# Designing an antibody Fv against an Acidicapsa lipoprotein

The target, a lipoprotein from Acidicapsa: MSGCPEMTFEGLSAEKYASLLDAAQAQGLQLTGDAGSTSYQGMDFTWNYDQASGTLTIHCAEKPFFVPCNMIEQKIRALLG

The starting Fv, numbered sequentially along each chain: VH: EVQLVESGGGLVQPGGSLRLSCAASEFTANDDILSWVRQAPGKGLEWVSVINDFPKRYYADSVKGRFTISRDNSKNTLYLQMNSLRAEDTGVYYCARYNLFIFDYWGQGTLVTVSS VL: DIQMTQSPSSLSASVGDRVTITCQASQDIKKSLNWYQQKPGKAPKLLIFDTTKLMTGVPSRFSASGSGTDFTFTISSLQPEDIATYYCHQFRSRSLTFGQGTRLEIK

Modelled complex:
Amino acid sequence: MSGCPEMTFEGLSAEKYASLLDAAQAQGLQLTGDAGSTSYQGMDFTWNYDQASGTLTIHCAEKPFFVPCNMIEQKIRALLG
Amino acid sequence: EVQLVESGGGLVQPGGSLRLSCAASEFTANDDILSWVRQAPGKGLEWVSVINDFPKRYYADSVKGRFTISRDNSKNTLYLQMNSLRAEDTGVYYCARYNLFIFDYWGQGTLVTVSS
Amino acid sequence: DIQMTQSPSSLSASVGDRVTITCQASQDIKKSLNWYQQKPGKAPKLLIFDTTKLMTGVPSRFSASGSGTDFTFTISSLQPEDIATYYCHQFRSRSLTFGQGTRLEIK
Repeated sequence: MSGCPEMTFEGLSAEKYASLLDAAQAQGLQLTGDAGSTSYQGMDFTWNYDQASGTLTIHCAEKPFFVPCNMIEQKIRALLG
Repeated sequence: EVQLVESGGGLVQPGGSLRLSCAASEFTANDDILSWVRQAPGKGLEWVSVINDFPKRYYADSVKGRFTISRDNSKNTLYLQMNSLRAEDTGVYYCARYNLFIFDYWGQGTLVTVSS
Repeated sequence: DIQMTQSPSSLSASVGDRVTITCQASQDIKKSLNWYQQKPGKAPKLLIFDTTKLMTGVPSRFSASGSGTDFTFTISSLQPEDIATYYCHQFRSRSLTFGQGTRLEIK
């Protein structure tokens, strides 16, 4: 099962990125640092935050077959506020 | 809290049809993924079908071509149309909600009996 | 399809005992495994999700561990209200399979 296209979010200050990490931890995701990989409920994510450009890229490499990519994107955007 | 209530079960002859309904008290239909899971008497749980918000519909091989899952978001209701029923379809049918990333709410089930 | 094999199929234990149930997947499912409790005549109830995470309101005597193909569910001190059938459930593959269940009784 292939995942989703890479998502790019721009204009993220360090403070806003820290808020995203806090929101993710409130959902039970264990995220640390500016880049990494994690698995959560059958989804495999990688992410990279470049503080200099304020750019966050997120890639869902694998997901449960019944979860649409647009739902994943919507949930991430909701966490960003 | 979400409550799910199934209905429409009953006794039916092999080859017959039934339509199950699952009504929700606080259904947030936009993001919810909904599923049917069944349990034959004295047996374990078996996944039957799942529908997402787009909607895309998925079925276990044992029911594909005979069962149709659907939803009516304006009524907060999930349906399972069961055609060409067989004795092995007998069981309690539960509806369940996939909230964000988990199946966290289940109904109490409705009994379907397929017998001559 | 990924097969899920639970052991044991049934278990009798005394109040206060430590109870251990295992679940083995036929293929690597990483941490995509949930544990459900089903009391007689009731719907299943999710206790533990994503291999180790307790649902809100689940007593701390319940715990679980594992990854890959081998998973363990533990009740540290069995209570009378824990009489139930317990199921593991994988959601990594299209088959969405449950284990066959472990029926737990008090001696």

All structures and binding outcomes described here are computational predictions rather than measurements.

## CDR-H3 and the neighbouring loops

Heavy-chain L100F ranked about level with the starting design, which remained the template. The leucine had rested against target K75, whereas phenylalanine also reached target M43, M71 and I72. These largely nonpolar side chains suit an aromatic ring, yet the wider contact brought no predicted benefit.

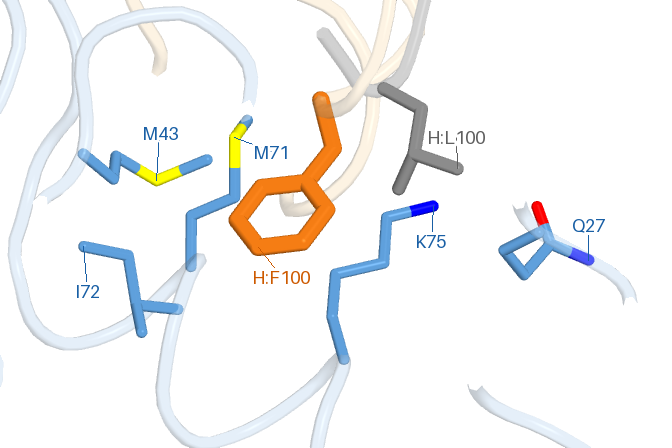
Heavy-chain L100F, with the old side chain in gray, the new one in orange, and target Q27, M43, M71, I72 and K75 in blue. Throughout, dashed lines are the polar contacts of just the one model drawn; some don't hold up in repeat predictions, and the text doesn't count them.

Heavy-chain N52S + Y98F + light-chain D50S ranked lower and could not be placed reliably on the target. In the template, heavy-chain N52 and light-chain D50 hydrogen-bonded to the backbone of target F66 and Q41, respectively, while heavy-chain Y98 lay against target F66 and V67. The shorter serines may have been unable to reach those backbone groups, although the three replacements could not be judged separately.

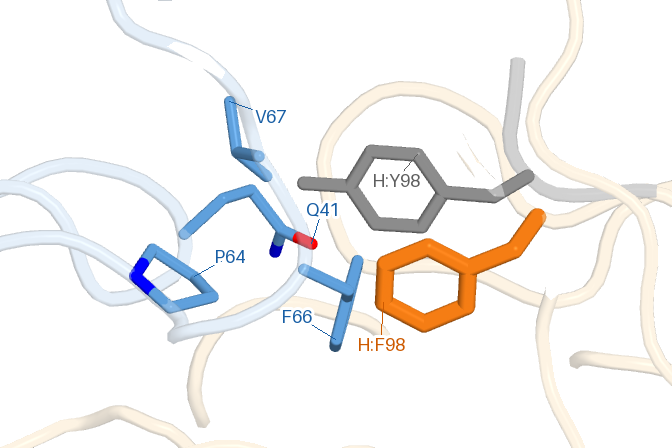
Heavy-chain Y98F, overlaid on the template's pose, near target Q41, P64, F66 and V67.

With heavy-chain I33D + F103R + light-chain N34G, the modelled interface deteriorated and no dependable pose emerged. Heavy-chain I33 had covered target F66, V67 and M71, and heavy-chain F103 had also met F66; light-chain N34 only grazed target Q41. Burying charged groups against a hydrophobic patch costs them their hydration, a plausible reason for the decline.

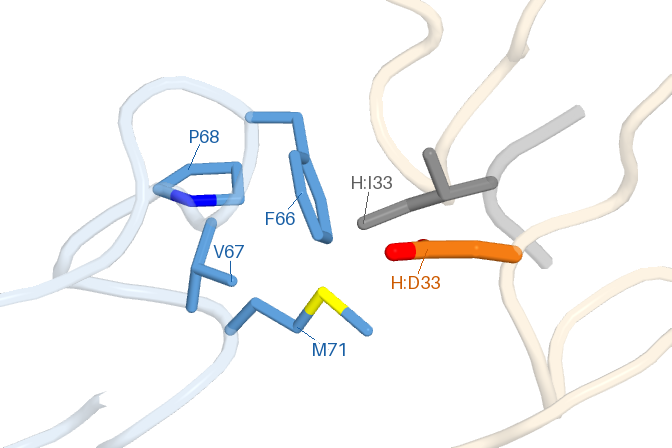
Heavy-chain I33D beside target F66, V67, P68 and M71.

## The light chain along target Y40 to G42

Light-chain S32N + D50L + K53Y came out behind in the prediction, with an uncertain binding position. The original residues had hydrogen-bonded to the backbone of target G42, Q41 and G28, respectively. Leucine has no polar side-chain group, and asparagine and tyrosine differ in reach from the residues they replaced, so these bonds may have been disrupted.

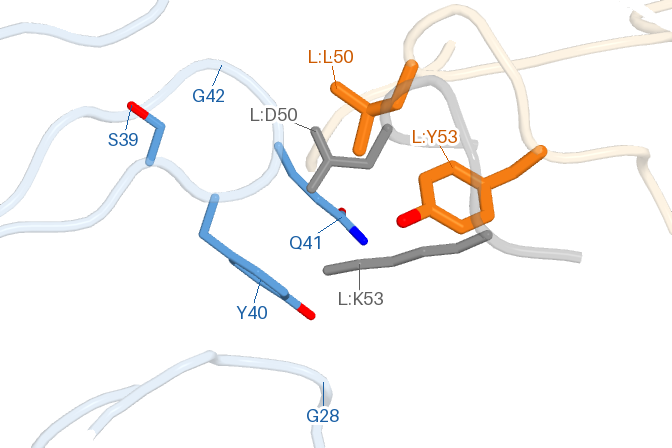
Light-chain D50L + K53Y with target G28, S39, Y40, Q41 and G42.

## Around target F66 and the acidic pair D44 and E62

Heavy-chain Y98H left the ranking essentially unchanged, and the template was kept. Tyrosine had touched target F66 and V67, while the smaller histidine retained only F66. Heavy-chain W47 also lost contact with target F65. A ring against F66 was apparently sufficient at position 98.

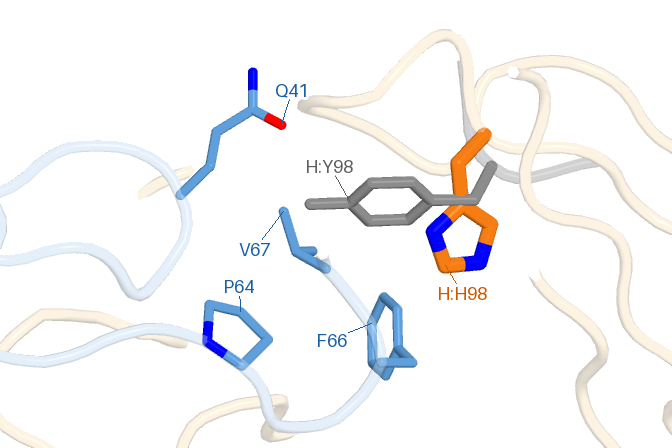
Heavy-chain Y98H near target Q41, P64, F66 and V67.

Light-chain F91V + R92E was expected to reduce affinity, and its pose was unresolved. The phenylalanine had lain against target Q41 and G42, and the arginine had formed salt bridges with target D44 and E62. Glutamate would bring a negative charge to that acidic pair, making repulsion a likely contributor, though the valine's part was unknown.

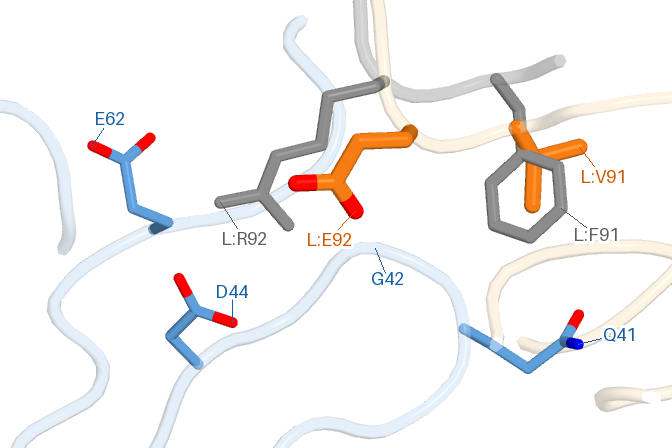
Light-chain F91V + R92E with target Q41, G42, D44 and E62.

Heavy-chain D31N + N52L + light-chain D50R ranked far lower and gave no trustworthy placement. Heavy-chain D31 had only brushed target M71, Q74 and K75, but the other two residues bonded to the target backbone. Leucine could not reproduce the bond to target F66, and arginine put a long, positive side chain where a short acid had fitted against target Y40 and Q41. Either change could have contributed.

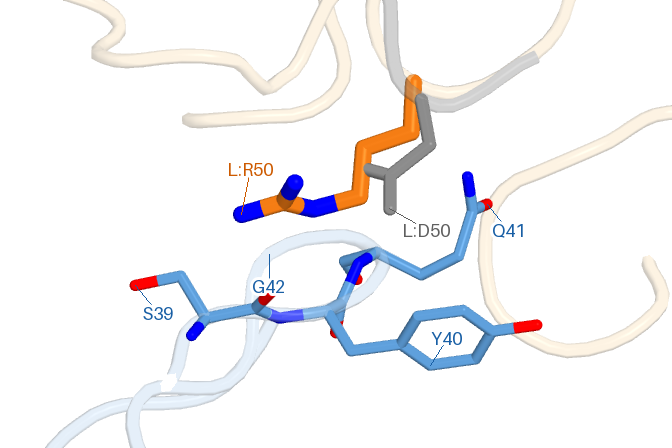
Light-chain D50R, overlaid on the template's pose, beside target S39, Y40, Q41 and G42.

The prediction put heavy-chain I33W + F103A behind the template, again without a reliable pose. Both original residues had contacted target F66. Tryptophan may have crowded the patch that isoleucine covered, while alanine may have left a cavity; keeping both positions nonpolar was not enough.

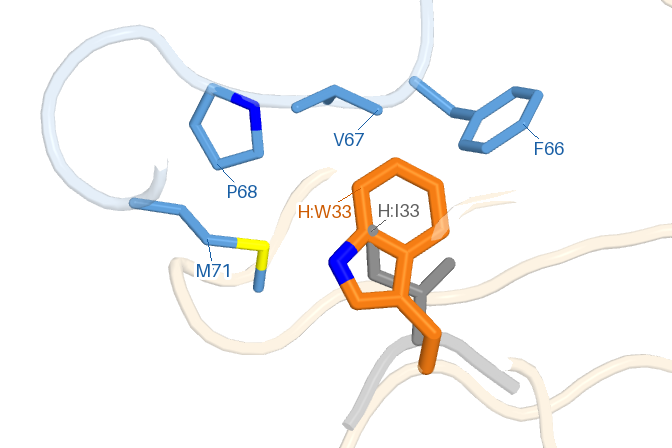
Heavy-chain I33W, overlaid on the template's pose, with target F66, V67, P68 and M71.

## Where CDR-H3 and CDR-L3 meet the target

With heavy-chain L100D + light-chain S32A + F91D, the modelled interface improved, and this variant became the template. Where leucine had simply touched target K75, aspartate formed a salt bridge with it, and its backbone hydrogen-bonded to target Q41. Light-chain A32 gave up the serine's bond to target G42, and light-chain D91 made only faint contact where phenylalanine had packed.

Nearby, heavy-chain F101 gained target V67 and M71, and heavy-chain Y98 gained M71. Heavy-chain I33 lost those two target residues, and light-chain R94 loosened from target F65. The new charge pair and the repacking may have outweighed the losses, but no single replacement could be credited.

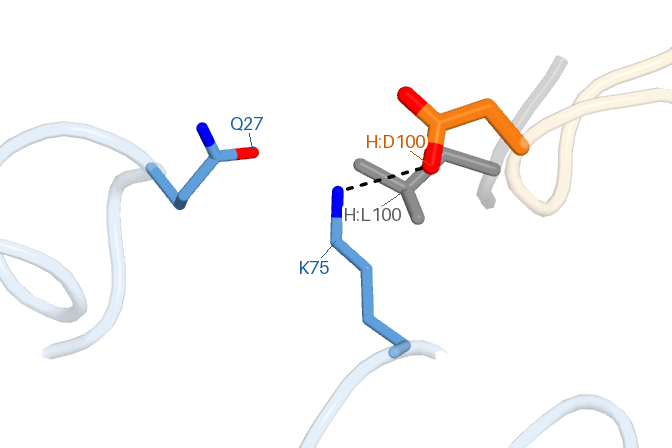
Heavy-chain L100D with target Q27 and K75.

Light-chain R92Y was expected to enhance affinity and was carried into the template. The arginine's salt bridges to target D44 and E62 gave way to a ring lying across target G42, D44 and E62, with a hydrogen bond to D44. Exposed salt bridges often contribute little because water competes for the charges, so broader packing with a neutral polar group may have been the better trade. This also suggested that the earlier glutamate had done more than remove a positive charge.

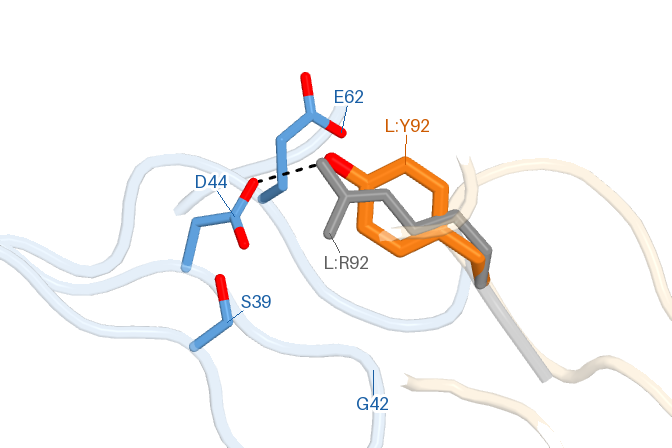
Light-chain R92Y beside target S39, G42, D44 and E62.

## The hydrophobic patch from target F65 to I72

Heavy-chain I33F + F54L came out far behind in the prediction. Isoleucine contacted target F66 and M71 in the updated template, and phenylalanine added V67 and P68. Leucine at position 54 kept target P68 but lost N70. Elsewhere, heavy-chain V50 and Y98 parted from target F65 and M71, respectively, and light-chain K53 from target G28. The larger ring at position 33 may have displaced its neighbours, although the smaller side chain at 54 could also have been responsible.

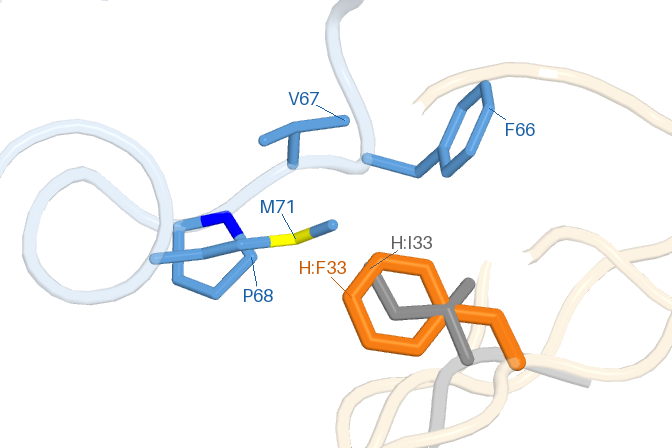
Heavy-chain I33F against target F66, V67, P68 and M71.

The modelled interface deteriorated sharply with heavy-chain F101V + light-chain A32F, leaving no credible pose. Heavy-chain F101 had nestled among target Q41, M43, V67, M71, I72 and K75, a space that valine would probably underfill. Light-chain A32 had sat just within reach of target G42, where a bulky ring may not have fitted.

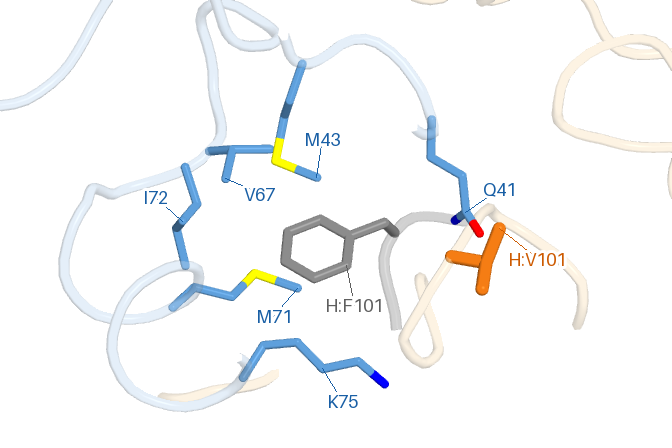
Heavy-chain F101V, overlaid on the template's pose, among target Q41, M43, V67, M71, I72 and K75.

## CDR-L1 and CDR-L3 beside target G42, D44 and F65

Light-chain K30H + R94F was expected to reduce affinity substantially. Lysine's salt bridge with target D44 became a hydrogen bond from histidine, which also touched target S39. Phenylalanine at position 94, like arginine, only skimmed target F65. Light-chain K53, S93 and L96 lost their contacts with target G28, E62 and F65, respectively. Because the template already lacked R92, removing K30 may have cost the remaining charge pairing with target D44, though R94F could have shared the blame.

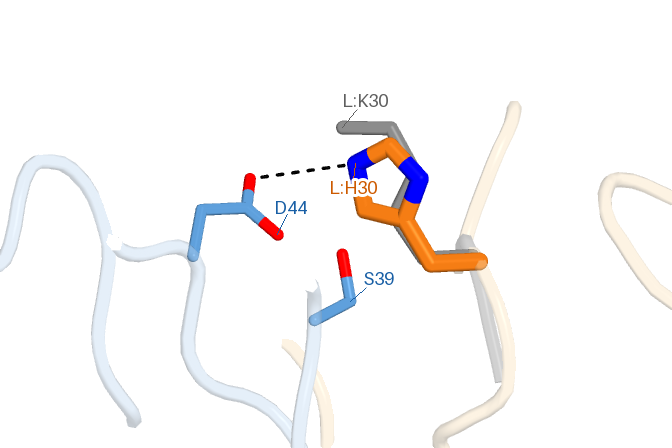
Light-chain K30H with target S39 and D44.

Heavy-chain D31F + light-chain A32P ranked well below the template. The aspartate had only grazed target Q74, and phenylalanine found no stable partner. Proline pressed against target Q41 and G42 more closely than alanine had. Heavy-chain I33 and N52 gained contacts around target P68, while heavy-chain V50, F54 and F101 lost target F65, N70 and V67, respectively. Proline's backbone constraints may have shifted the fit, but the contacts did not clearly explain so large a drop.

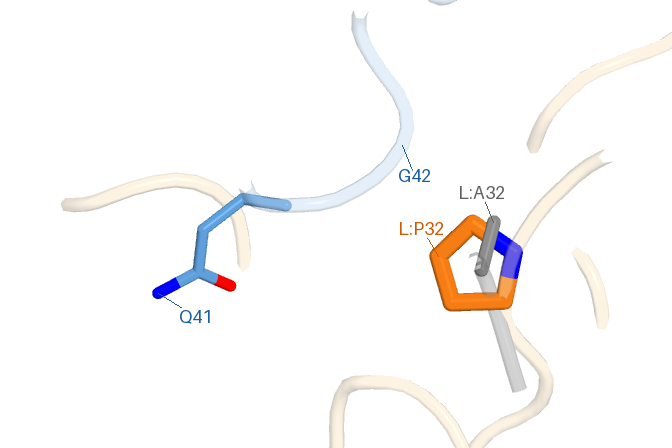
Light-chain A32P beside target Q41 and G42.

Light-chain S93G + L96T came out ahead in the prediction and became the template. Glycine gave up serine's hydrogen bond to target E62 but kept the backbone-to-backbone bond with target F65. Threonine retained leucine's contact with target F65 and lost F66. Meanwhile, light-chain N34 gained a hydrogen bond to target Q41, and light-chain K53 bonded to the backbone of target G28 and packed against Y40. Smaller side chains in CDR-L3 may have let the light chain settle more favorably, although neither replacement was tested alone.

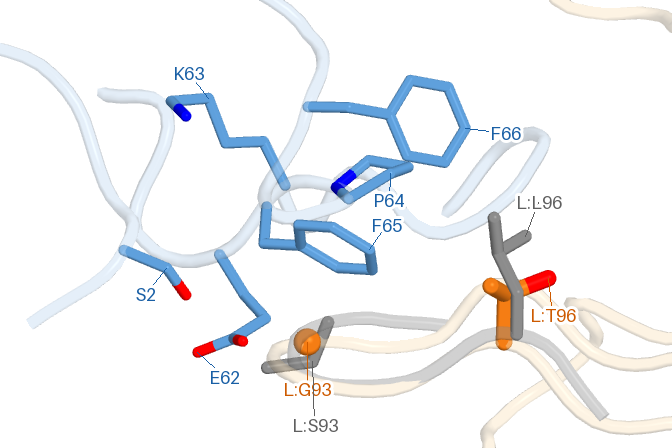
Light-chain S93G + L96T with target S2, E62, K63, P64, F65 and F66.

## The complete interface

The best design carried heavy-chain L100D + light-chain S32A + F91D + R92Y + S93G + L96T. It ranked far higher than the starting Fv, and its interface was predicted with confidence.

Its sequence: VH: EVQLVESGGGLVQPGGSLRLSCAASEFTANDDILSWVRQAPGKGLEWVSVINDFPKRYYADSVKGRFTISRDNSKNTLYLQMNSLRAEDTGVYYCARYNDFIFDYWGQGTLVTVSS VL: DIQMTQSPSSLSASVGDRVTITCQASQDIKKALNWYQQKPGKAPKLLIFDTTKLMTGVPSRFSASGSGTDFTFTISSLQPEDIATYYCHQDYGRSTTFGQGTRLEIK

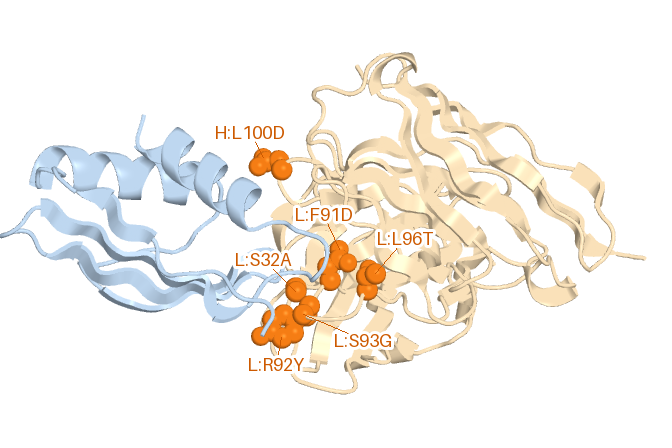
The whole final complex, with the target in pale blue, the binder in pale orange and the side chains that differ from the start as orange spheres.

The predictions favored a largely hydrophobic cradle for target F65 and F66, built from heavy-chain I33, W47, V50, Y58, Y98 and F103. They also favored keeping aromatic rings at heavy-chain 101, among target M43, V67, M71 and I72, and at heavy-chain 54, against target P68 and N70.

Around this core, the preferred designs paired heavy-chain D100 with target K75 and light-chain K30 with target D44. They kept hydrogen bonds to the target backbone from heavy-chain N52 and light-chain D50, K53 and G93. Light-chain 32, 93 and 96 ended up with small side chains, and light-chain D91 lay against target P64 and F66. Tyrosine at light-chain 92, across target D44 and E62, was the only replacement to improve the prediction on its own.

The predictions disfavored variants with charge or extra bulk at heavy-chain 33, a smaller side chain at heavy-chain 101, an acid at light-chain 92, a ring at light-chain 32, or the loss of heavy-chain N52 or light-chain D50 or K30. Each of these came with other replacements, so they are cautions rather than isolated effects.